Reshaping an antibody against a cupin barrel protein

Our starting design was an antibody Fv, a heavy chain (HC) paired with a light chain (LC), sitting across the strands and loops of a Cupin 2 conserved barrel domain-containing protein from Dictyobacter alpinus. Every structure and binding outcome here came from a prediction model, and none was measured.

The target sequence: MVEELKASDQSEAQLPHYMTLSDALALAQFEDTKPHVQLISEKDDVRVVLFSFKAGQRLRDHHTSHCIIVQSVQGDLVFSTSDCTARLRPGMVLQLDAHVVHGVVAQTDAIMLLMML

The starting Fv: VH: EVQLQQSGPELVKPGASVKISCKASGYDFDVLIIHWVKQSHGKSLEWVGYTVSNSPKKGYNQKFKSKATLTLDNSSRTAYMELRSLTSEDSAVYYCVRDPFGLPGYPLAYWGQGTTLTVSS VL: DIKMTQSPSSMYASLGERVTITCKASQGIRNRVSWFQQKPGKSPKTLIYRASNLADGVPSRFSGSGSGQDYSLTISSLEYEDMGIYYCLQYDSKPYTFGAGTKLELK

In silico complex, binder last:
Amino acid sequence: MVEELKASDQSEAQLPHYMTLSDALALAQFEDTKPHVQLISEKDDVRVVLFSFKAGQRLRDHHTSHCIIVQSVQGDLVFSTSDCTARLRPGMVLQLDAHVVHGVVAQTDAIMLLMML
Amino acid sequence: EVQLQQSGPELVKPGASVKISCKASGYDFDVLIIHWVKQSHGKSLEWVGYTVSNSPKKGYNQKFKSKATLTLDNSSRTAYMELRSLTSEDSAVYYCVRDPFGLPGYPLAYWGQGTTLTVSS
Amino acid sequence: DIKMTQSPSSMYASLGERVTITCKASQGIRNRVSWFQQKPGKSPKTLIYRASNLADGVPSRFSGSGSGQDYSLTISSLEYEDMGIYYCLQYDSKPYTFGAGTKLELK
């Protein structure tokens, strides 16, 4: 029977080398003048990136050399390409081919995860 | 266009400390990943370590962990390497090198001009 | 630490000659290899990343190949501007490590 940890115990996750674990909501930090961008994990050429937007902030049009997967963790965003505009709400998953120019505008305060594969 | 501009040459005495700066220009998701490389005697290259803006993520070559402190100020887009307890073995050219954030798997892509450190009594 | 054994340490070659420089890693490095060129008094310049990808602005006479532990940089037809020192780098595991360099001189 596993003994319950007491509330005052602070266990630091001692993860094996093949595993990382991040709490996106706890890591989120907002800036007044621009989106906050942080690399939260990188392994084997995969980058996991966390964006924190105040409402109205935007990610400038850009592309990457990699396929990306994008997800709203919290809040609403508008994702755009030259041909398309898509609303990105929590729970929606967007995949984009490499080299496609895209932009993002936050409709609310938002936390967005972007994975470069 | 990404460019790195390093601080100028340093002539210092043994036992002192020095702080070399590396200012980045150009856009890359507003995230800087900066590596540092030591070149001894105009040939031998050694990776010192790296820093990442907006992240506690950094790493050192164990050889340099007691010698170097790597920091990054994202607001000024400037990386720093402080070298302490200098000896003649620290005399070298030091490069900062940009790892382009939007291009994973290409870590030492763009090199600064180098900073020559001479430690002389 | 992964050791990168670079060969040769120096060589002479004629204009128009095909030149090959090799690096052998002490373990498999999954193509995480870059090649650099350094001319006298200059910073290194990246030629190749991920074993075979040509960096932007690098002439097509440069190419990289290899897998596992064995990697090569080839210059298909040597030009005057190609003189300098060439280095390989593994970045499969930290600390990242360089080869000792190959000095390429005109015959």

Numbering runs sequentially along each chain. Antibody residues carry HC or LC, and unmarked residues belong to the target.

In CDR-H1, HC Y27 rested against R60 and H62, with HC F29 nearby. From CDR-H3, HC F101 lay on L39, R47, V49 and M116, while HC D99 formed a salt bridge with R47. Light-chain arginines paired with the acidic D44 and D45.

We began with HC G102D and HC L103T. The glycine had hydrogen-bonded to S65 through its backbone, and the leucine had leaned on that serine. Predicted binding improved, and this candidate became the current lead. The aspartate met T64 and kept a backbone bond to S65, while the threonine added its own hydrogen bond there. A polar neighbor may suit this serine, though the swaps were not tested separately.

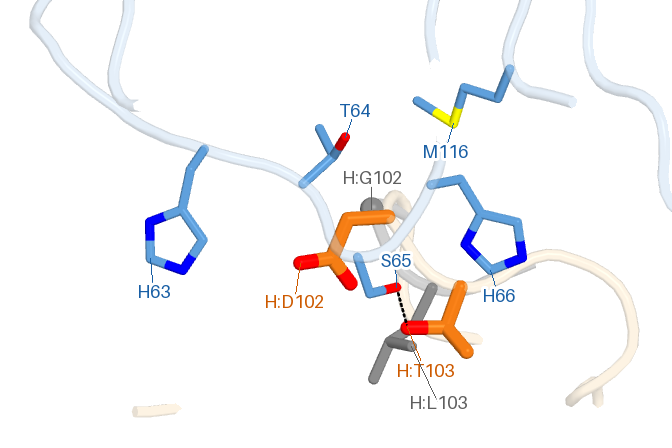
HC G102D and L103T near T64 and S65, with old side chains gray, new ones orange and target residues blue. In every panel, a dashed line is a polar contact in that particular model; the description keeps to bonds found in a majority of the models.

Next came HC D30I, at a residue that grazed V37, and LC R32G, at an arginine paired with D45. Predicted binding was essentially unchanged, so the current lead stayed. The isoleucine settled against V37 and F51. The glycine lost the salt bridge, but LC R50 picked up D45, perhaps compensating.

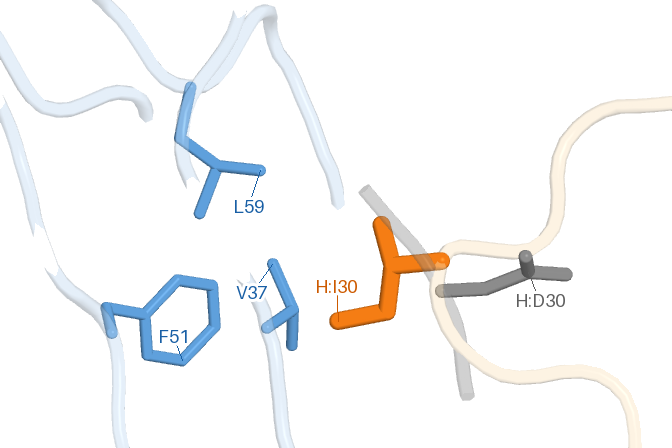
HC D30I beside V37, F51 and L59.

The third candidate combined HC I33E, HC K57Y, HC P100W and LC R32L. The isoleucine had brushed L39 and R47, the lysine had no lasting contact, the proline's backbone bonded to R47, and the arginine paired with D45. It was predicted to bind far worse. The model could not place it reliably, so the contacts cannot single out a cause.

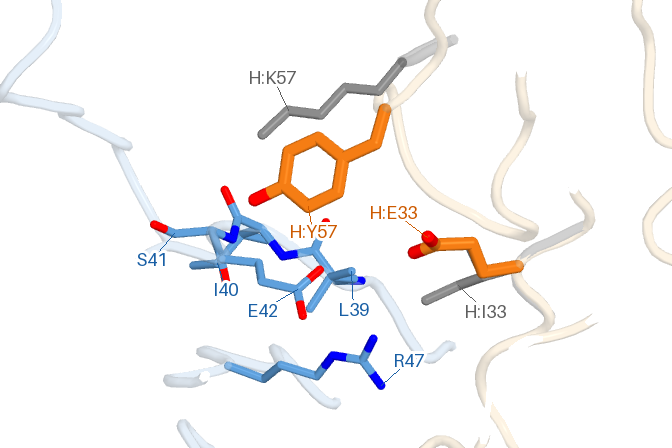
HC K57Y and I33E laid onto the earlier pose, near L39, E42 and R47.

Then came HC F29M and HC P100S, replacing a ring that lay against L59 and H62 and the proline bonded to R47. Predicted affinity was much higher, and both swaps entered the current lead. The methionine nestled among P35, L59 and R60, and the serine kept the backbone bond. HC D99 lost its salt bridge, but HC Y27 now bonded to the R60 backbone and HC D28 engaged K34. The flexible methionine may have let CDR-H1 seat better.

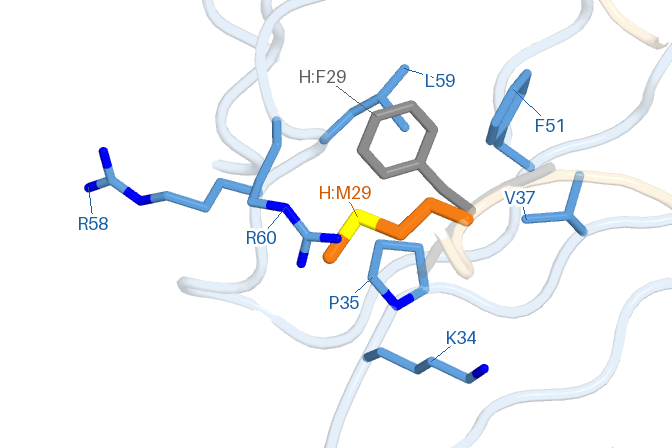
HC F29M among P35, L59 and R60.

HC D28P and HC T103I replaced an aspartate paired with K34 and R60 and the threonine bonded to S65. The predicted effect was negative. Both new residues made only glancing contact. Neither side chain can form hydrogen bonds or salt bridges, which probably mattered beside these polar partners.

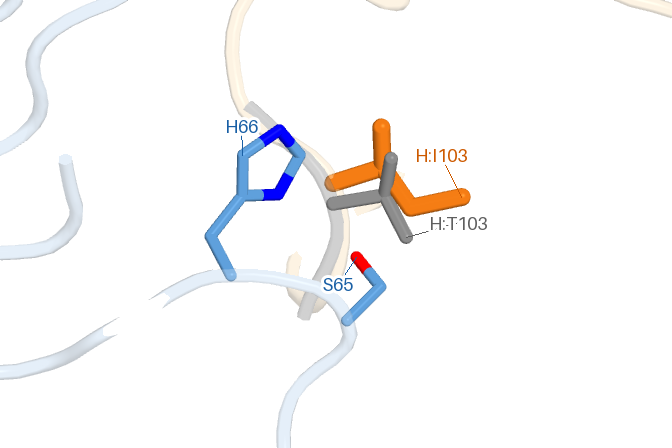
HC T103I beside S65 and H66.

The following candidate restored earlier residues with HC M29F and HC S100P, and added HC I33L and HC V52F. The methionine had touched P35, L59 and R60, the serine R47, the isoleucine L39, and the valine nothing steadily. Predicted binding fell sharply. HC F52 reached L39, HC L33 skimmed R47, and HC F29 turned toward F51, H62, T64 and M116. The bonds from HC Y27 to R60 and HC D28 to K34 vanished, suggesting that new hydrophobic contact could not replace them.

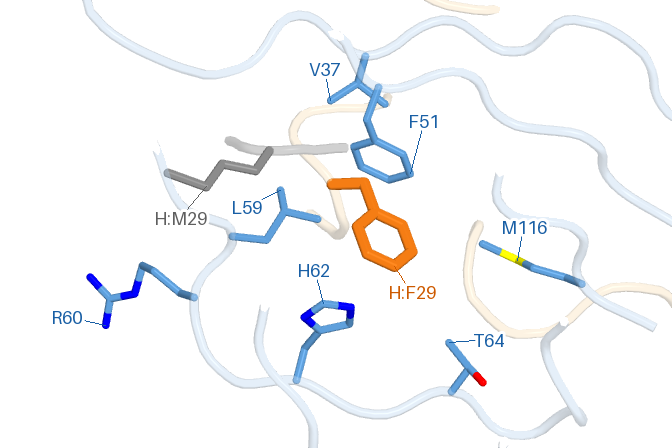
HC M29F near F51, H62, T64 and M116.

HC D102G removed the aspartate that met T64 and S65, while HC L108F enlarged a residue with no stable target contact. Predicted affinity was far lower. No dependable pose emerged, leaving the reason open.

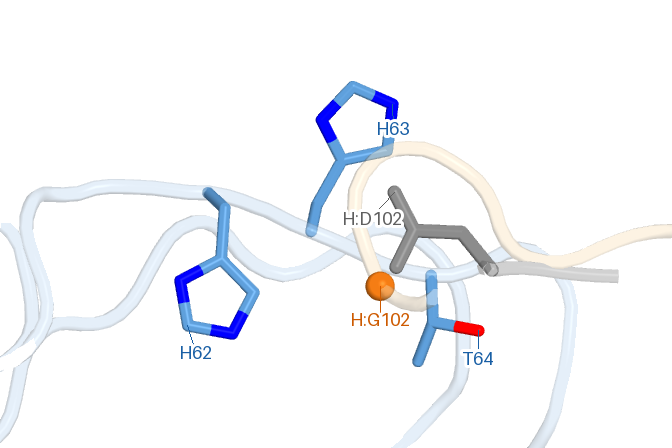
HC D102G beside H62, H63 and T64.

With HC S100N and HC A109E, the serine had bonded to R47 through its backbone, and the alanine had no steady partner. Predicted binding stayed about level, and neither swap was kept. The asparagine made the same bond and the glutamate found no partner, so the target probably sensed little difference.

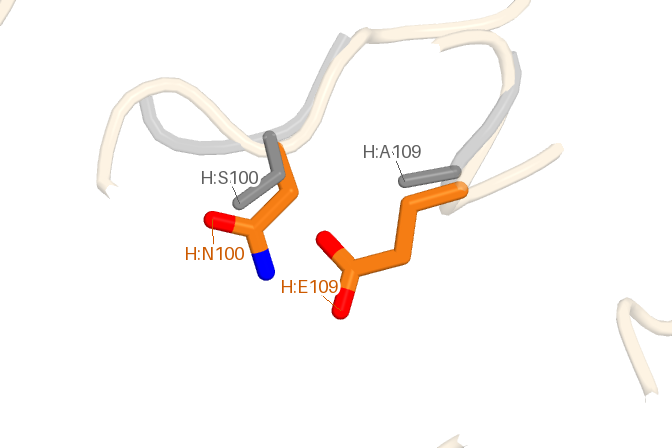
HC S100N and A109E, with no target residue close enough to draw.

HC F101V and HC D102Q changed the ring lying on V49 and M116 and the aspartate beside T64 and S65. This candidate was predicted to bind much worse. Backbone bonds to R47 and S65 survived, but the side-chain packing disappeared, as did the hold of HC D28 on K34. Valine was probably too short to cover the hydrophobic patch.

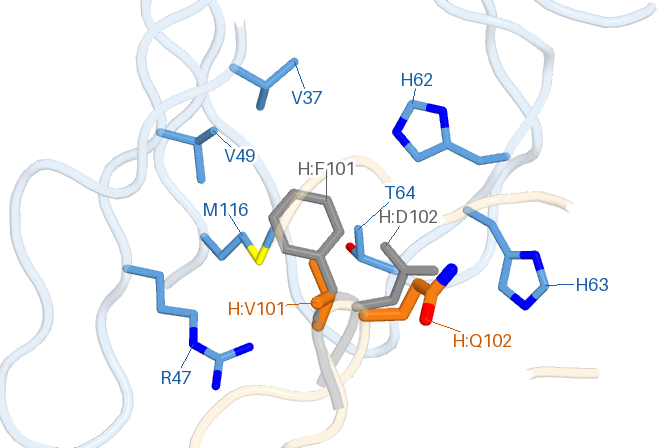
HC D102Q and F101V near R47, V49, T64 and M116.

Next were HC Y27W, V52N, S100N and F101I. The tyrosine had engaged R60 and H62, the valine had no firm contact, the serine bonded to R47, and the phenylalanine covered V49 and M116. The predicted effect was strongly negative, and the pose was uncertain. Since the asparagine at HC 100 had been tolerated before, suspicion fell on the other swaps, especially those at the aromatic positions.

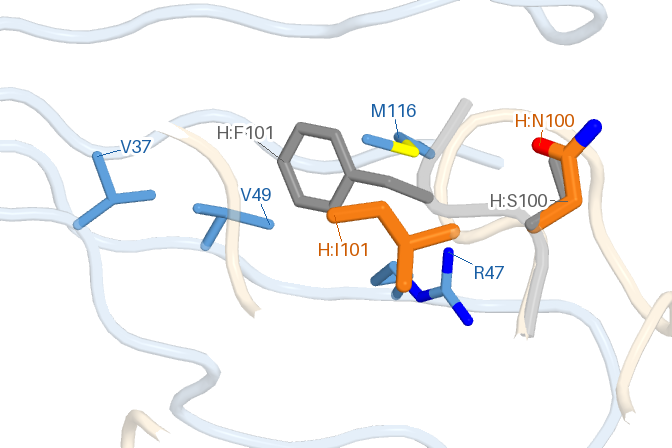
HC F101I and S100N laid onto the earlier pose, near R47, V49 and M116.

HC M29F returned alongside HC D102G, replacing the methionine against P35, L59 and R60 and the aspartate against T64 and S65. Predicted binding was greatly reduced. The phenylalanine held only L59, the glycine made faint contact, and HC D28 lost its salt bridges. Both heavy-chain loops seemed to loosen.

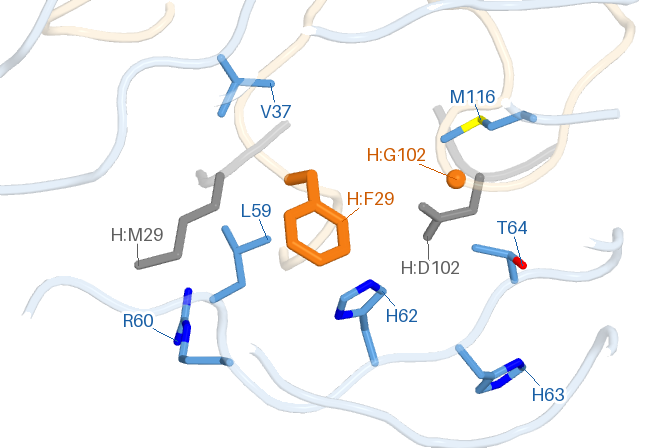
HC M29F and D102G near L59, R60 and T64.

Another candidate carried HC P56L, D102V, T103S and P104L. HC P56 had no regular partner, HC D102 and HC T103 held S65, and HC P104 fitted among D45, R47, H66 and M116. Predicted affinity dropped steeply. The new serine bonded to S65 through its backbone, but the valine and HC L104 only skimmed the surface, HC L56 stayed clear, and light-chain salt bridges were lost. Proline's rigid ring may have been shaping the loop.

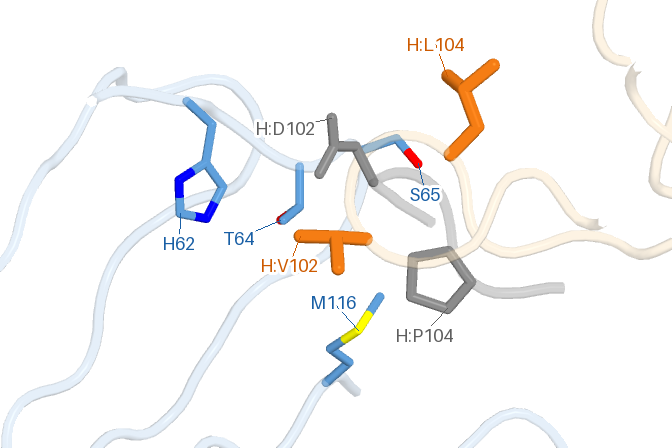
HC P104L and D102V near T64, S65 and M116, with the old binder laid onto the new pose.

HC M29L was then paired with HC D102G, again changing the residues that held the R60 region and S65. The pair was predicted to bind far worse. Leucine kept P35 and L59 but missed R60, and the glycine lost the bonds to S65. Branched leucine may lack methionine's reach, although the glycine could equally have been responsible.

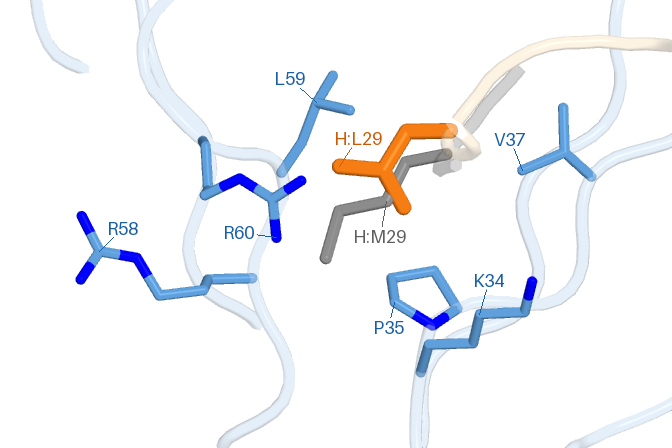
HC M29L near P35, L59 and R60.

HC D28T and HC F101T replaced the partner of K34 and R60 and the ring over V49 and M116. The predicted effect was heavily negative. HC T28 had no lasting contact, and HC T101 kept just the backbone bond to R47. Threonine presumably supplied neither the charge for one site nor the bulk for the other.

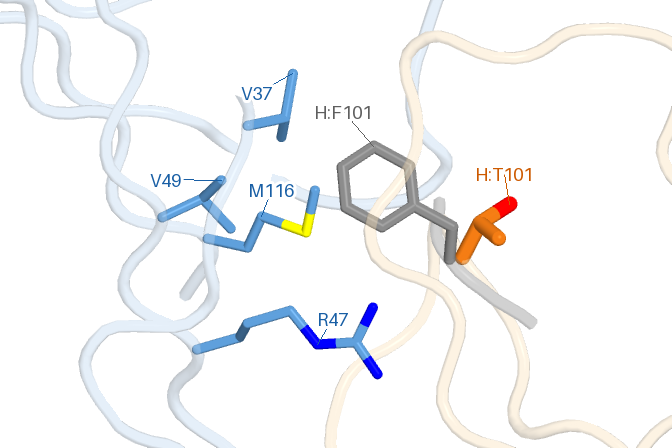
HC F101T near R47, V49 and M116.

Then came HC D28Y, M29S, K57G and F101W. The aspartate and methionine had gripped the region around K34 and R60, the lysine had been free, and the phenylalanine had covered V49 and M116. Predicted binding was much reduced. The pose shifted, with the tryptophan on L39 and V49 and none of the other new residues steadily engaged. Losing the CDR-H1 grip, or accommodating a larger ring, could have moved the antibody.

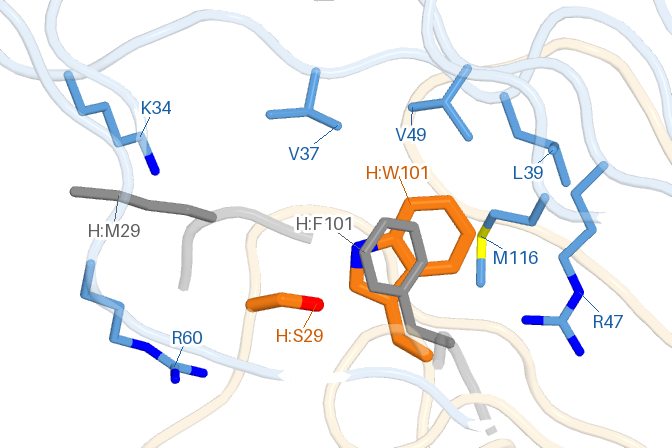
HC F101W and M29S near K34, L39, V49 and R60.

HC Y27L and HC G105Y changed the tyrosine at R60 and H62 and a glycine that lightly touched E42 and D45. Predicted affinity was much lower, and the model settled on no trustworthy arrangement. Lost aromatic contact or crowding by the new tyrosine are possible explanations.

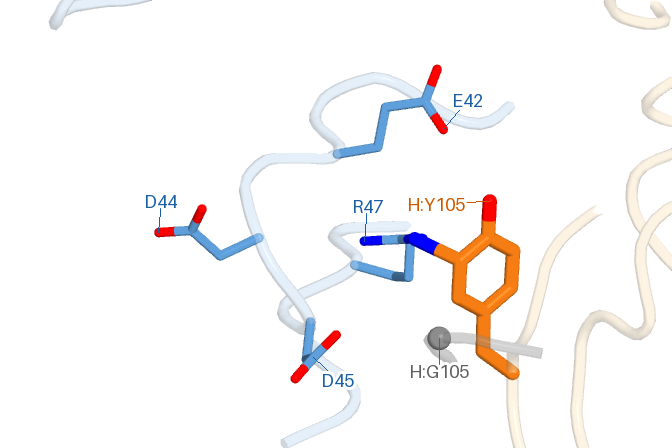
HC G105Y near E42, D44, D45 and R47.

HC V52I, D102G, T103D and L108F arrived together. The valine and leucine had no steady target contacts, while the aspartate and threonine held S65. Predicted binding improved, and the candidate became the current lead. The glycine kept the backbone bonds to S65, and HC D103 hydrogen-bonded to it too, while HC I52 and HC F108 stayed off the target. HC D99 regained R47 and HC F101 spread onto L39 and R47, although some light-chain salt bridges were lost. Glycine at HC 102 had featured in large predicted losses when threonine followed it, so the neighboring aspartate may have made the difference, but no candidate isolated it.

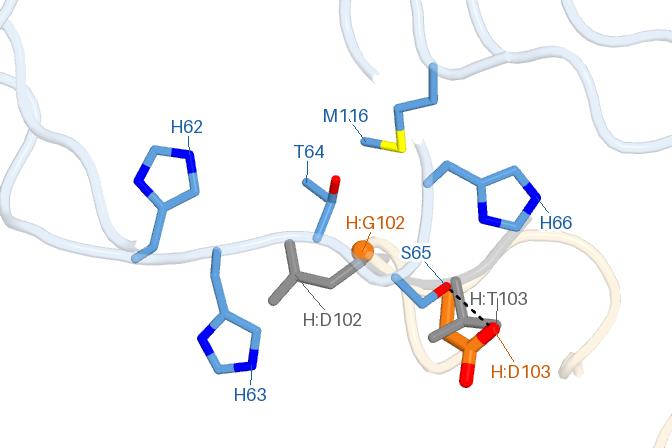
HC D102G and T103D near T64, S65 and H66.

That was the best design overall, predicted to bind far better than the start. It carried HC F29M, V52I, P100S, L103D and L108F, with glycine back at HC 102.

Its sequence: VH: EVQLQQSGPELVKPGASVKISCKASGYDMDVLIIHWVKQSHGKSLEWVGYTISNSPKKGYNQKFKSKATLTLDNSSRTAYMELRSLTSEDSAVYYCVRDSFGDPGYPFAYWGQGTTLTVSS VL: DIKMTQSPSSMYASLGERVTITCKASQGIRNRVSWFQQKPGKSPKTLIYRASNLADGVPSRFSGSGSGQDYSLTISSLEYEDMGIYYCLQYDSKPYTFGAGTKLELK

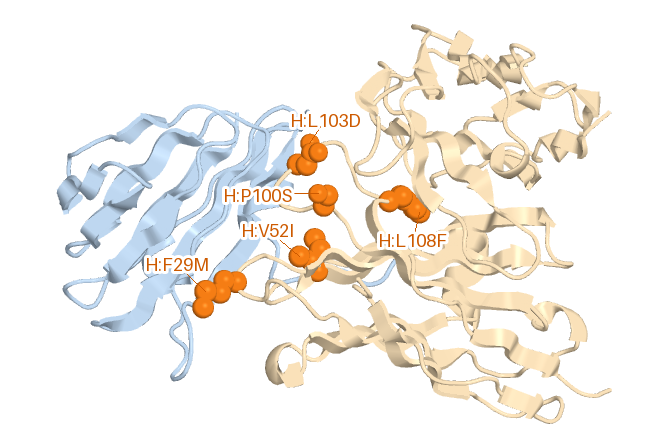
The final complex, with the target pale blue, the binder pale orange and side chains that differ from the start as orange spheres.

So what does this target want? In CDR-H1, the predictions favor tyrosine at HC 27 against R60 and H62, aspartate at HC 28 for K34 and R60, and flexible methionine at HC 29 against P35 and L59. HC V31 and HC N54 cover the strand around V37. In CDR-H3, they favor phenylalanine at HC 101 over V49 and M116, proline at HC 104, and backbone bonds to S65, with an aspartate at HC 102 or HC 103. A small polar residue suits HC 100. HC D99 paired with R47 and light-chain arginines paired with D44 and D45 complete the interface, though individual bridges came and went.

The predictions discourage replacing HC Y27, HC F101 or HC P104, removing the charge at HC 28, returning phenylalanine to HC 29, and putting glycine at HC 102 next to threonine. Because swaps always came in groups, these preferences remain inferences from combinations.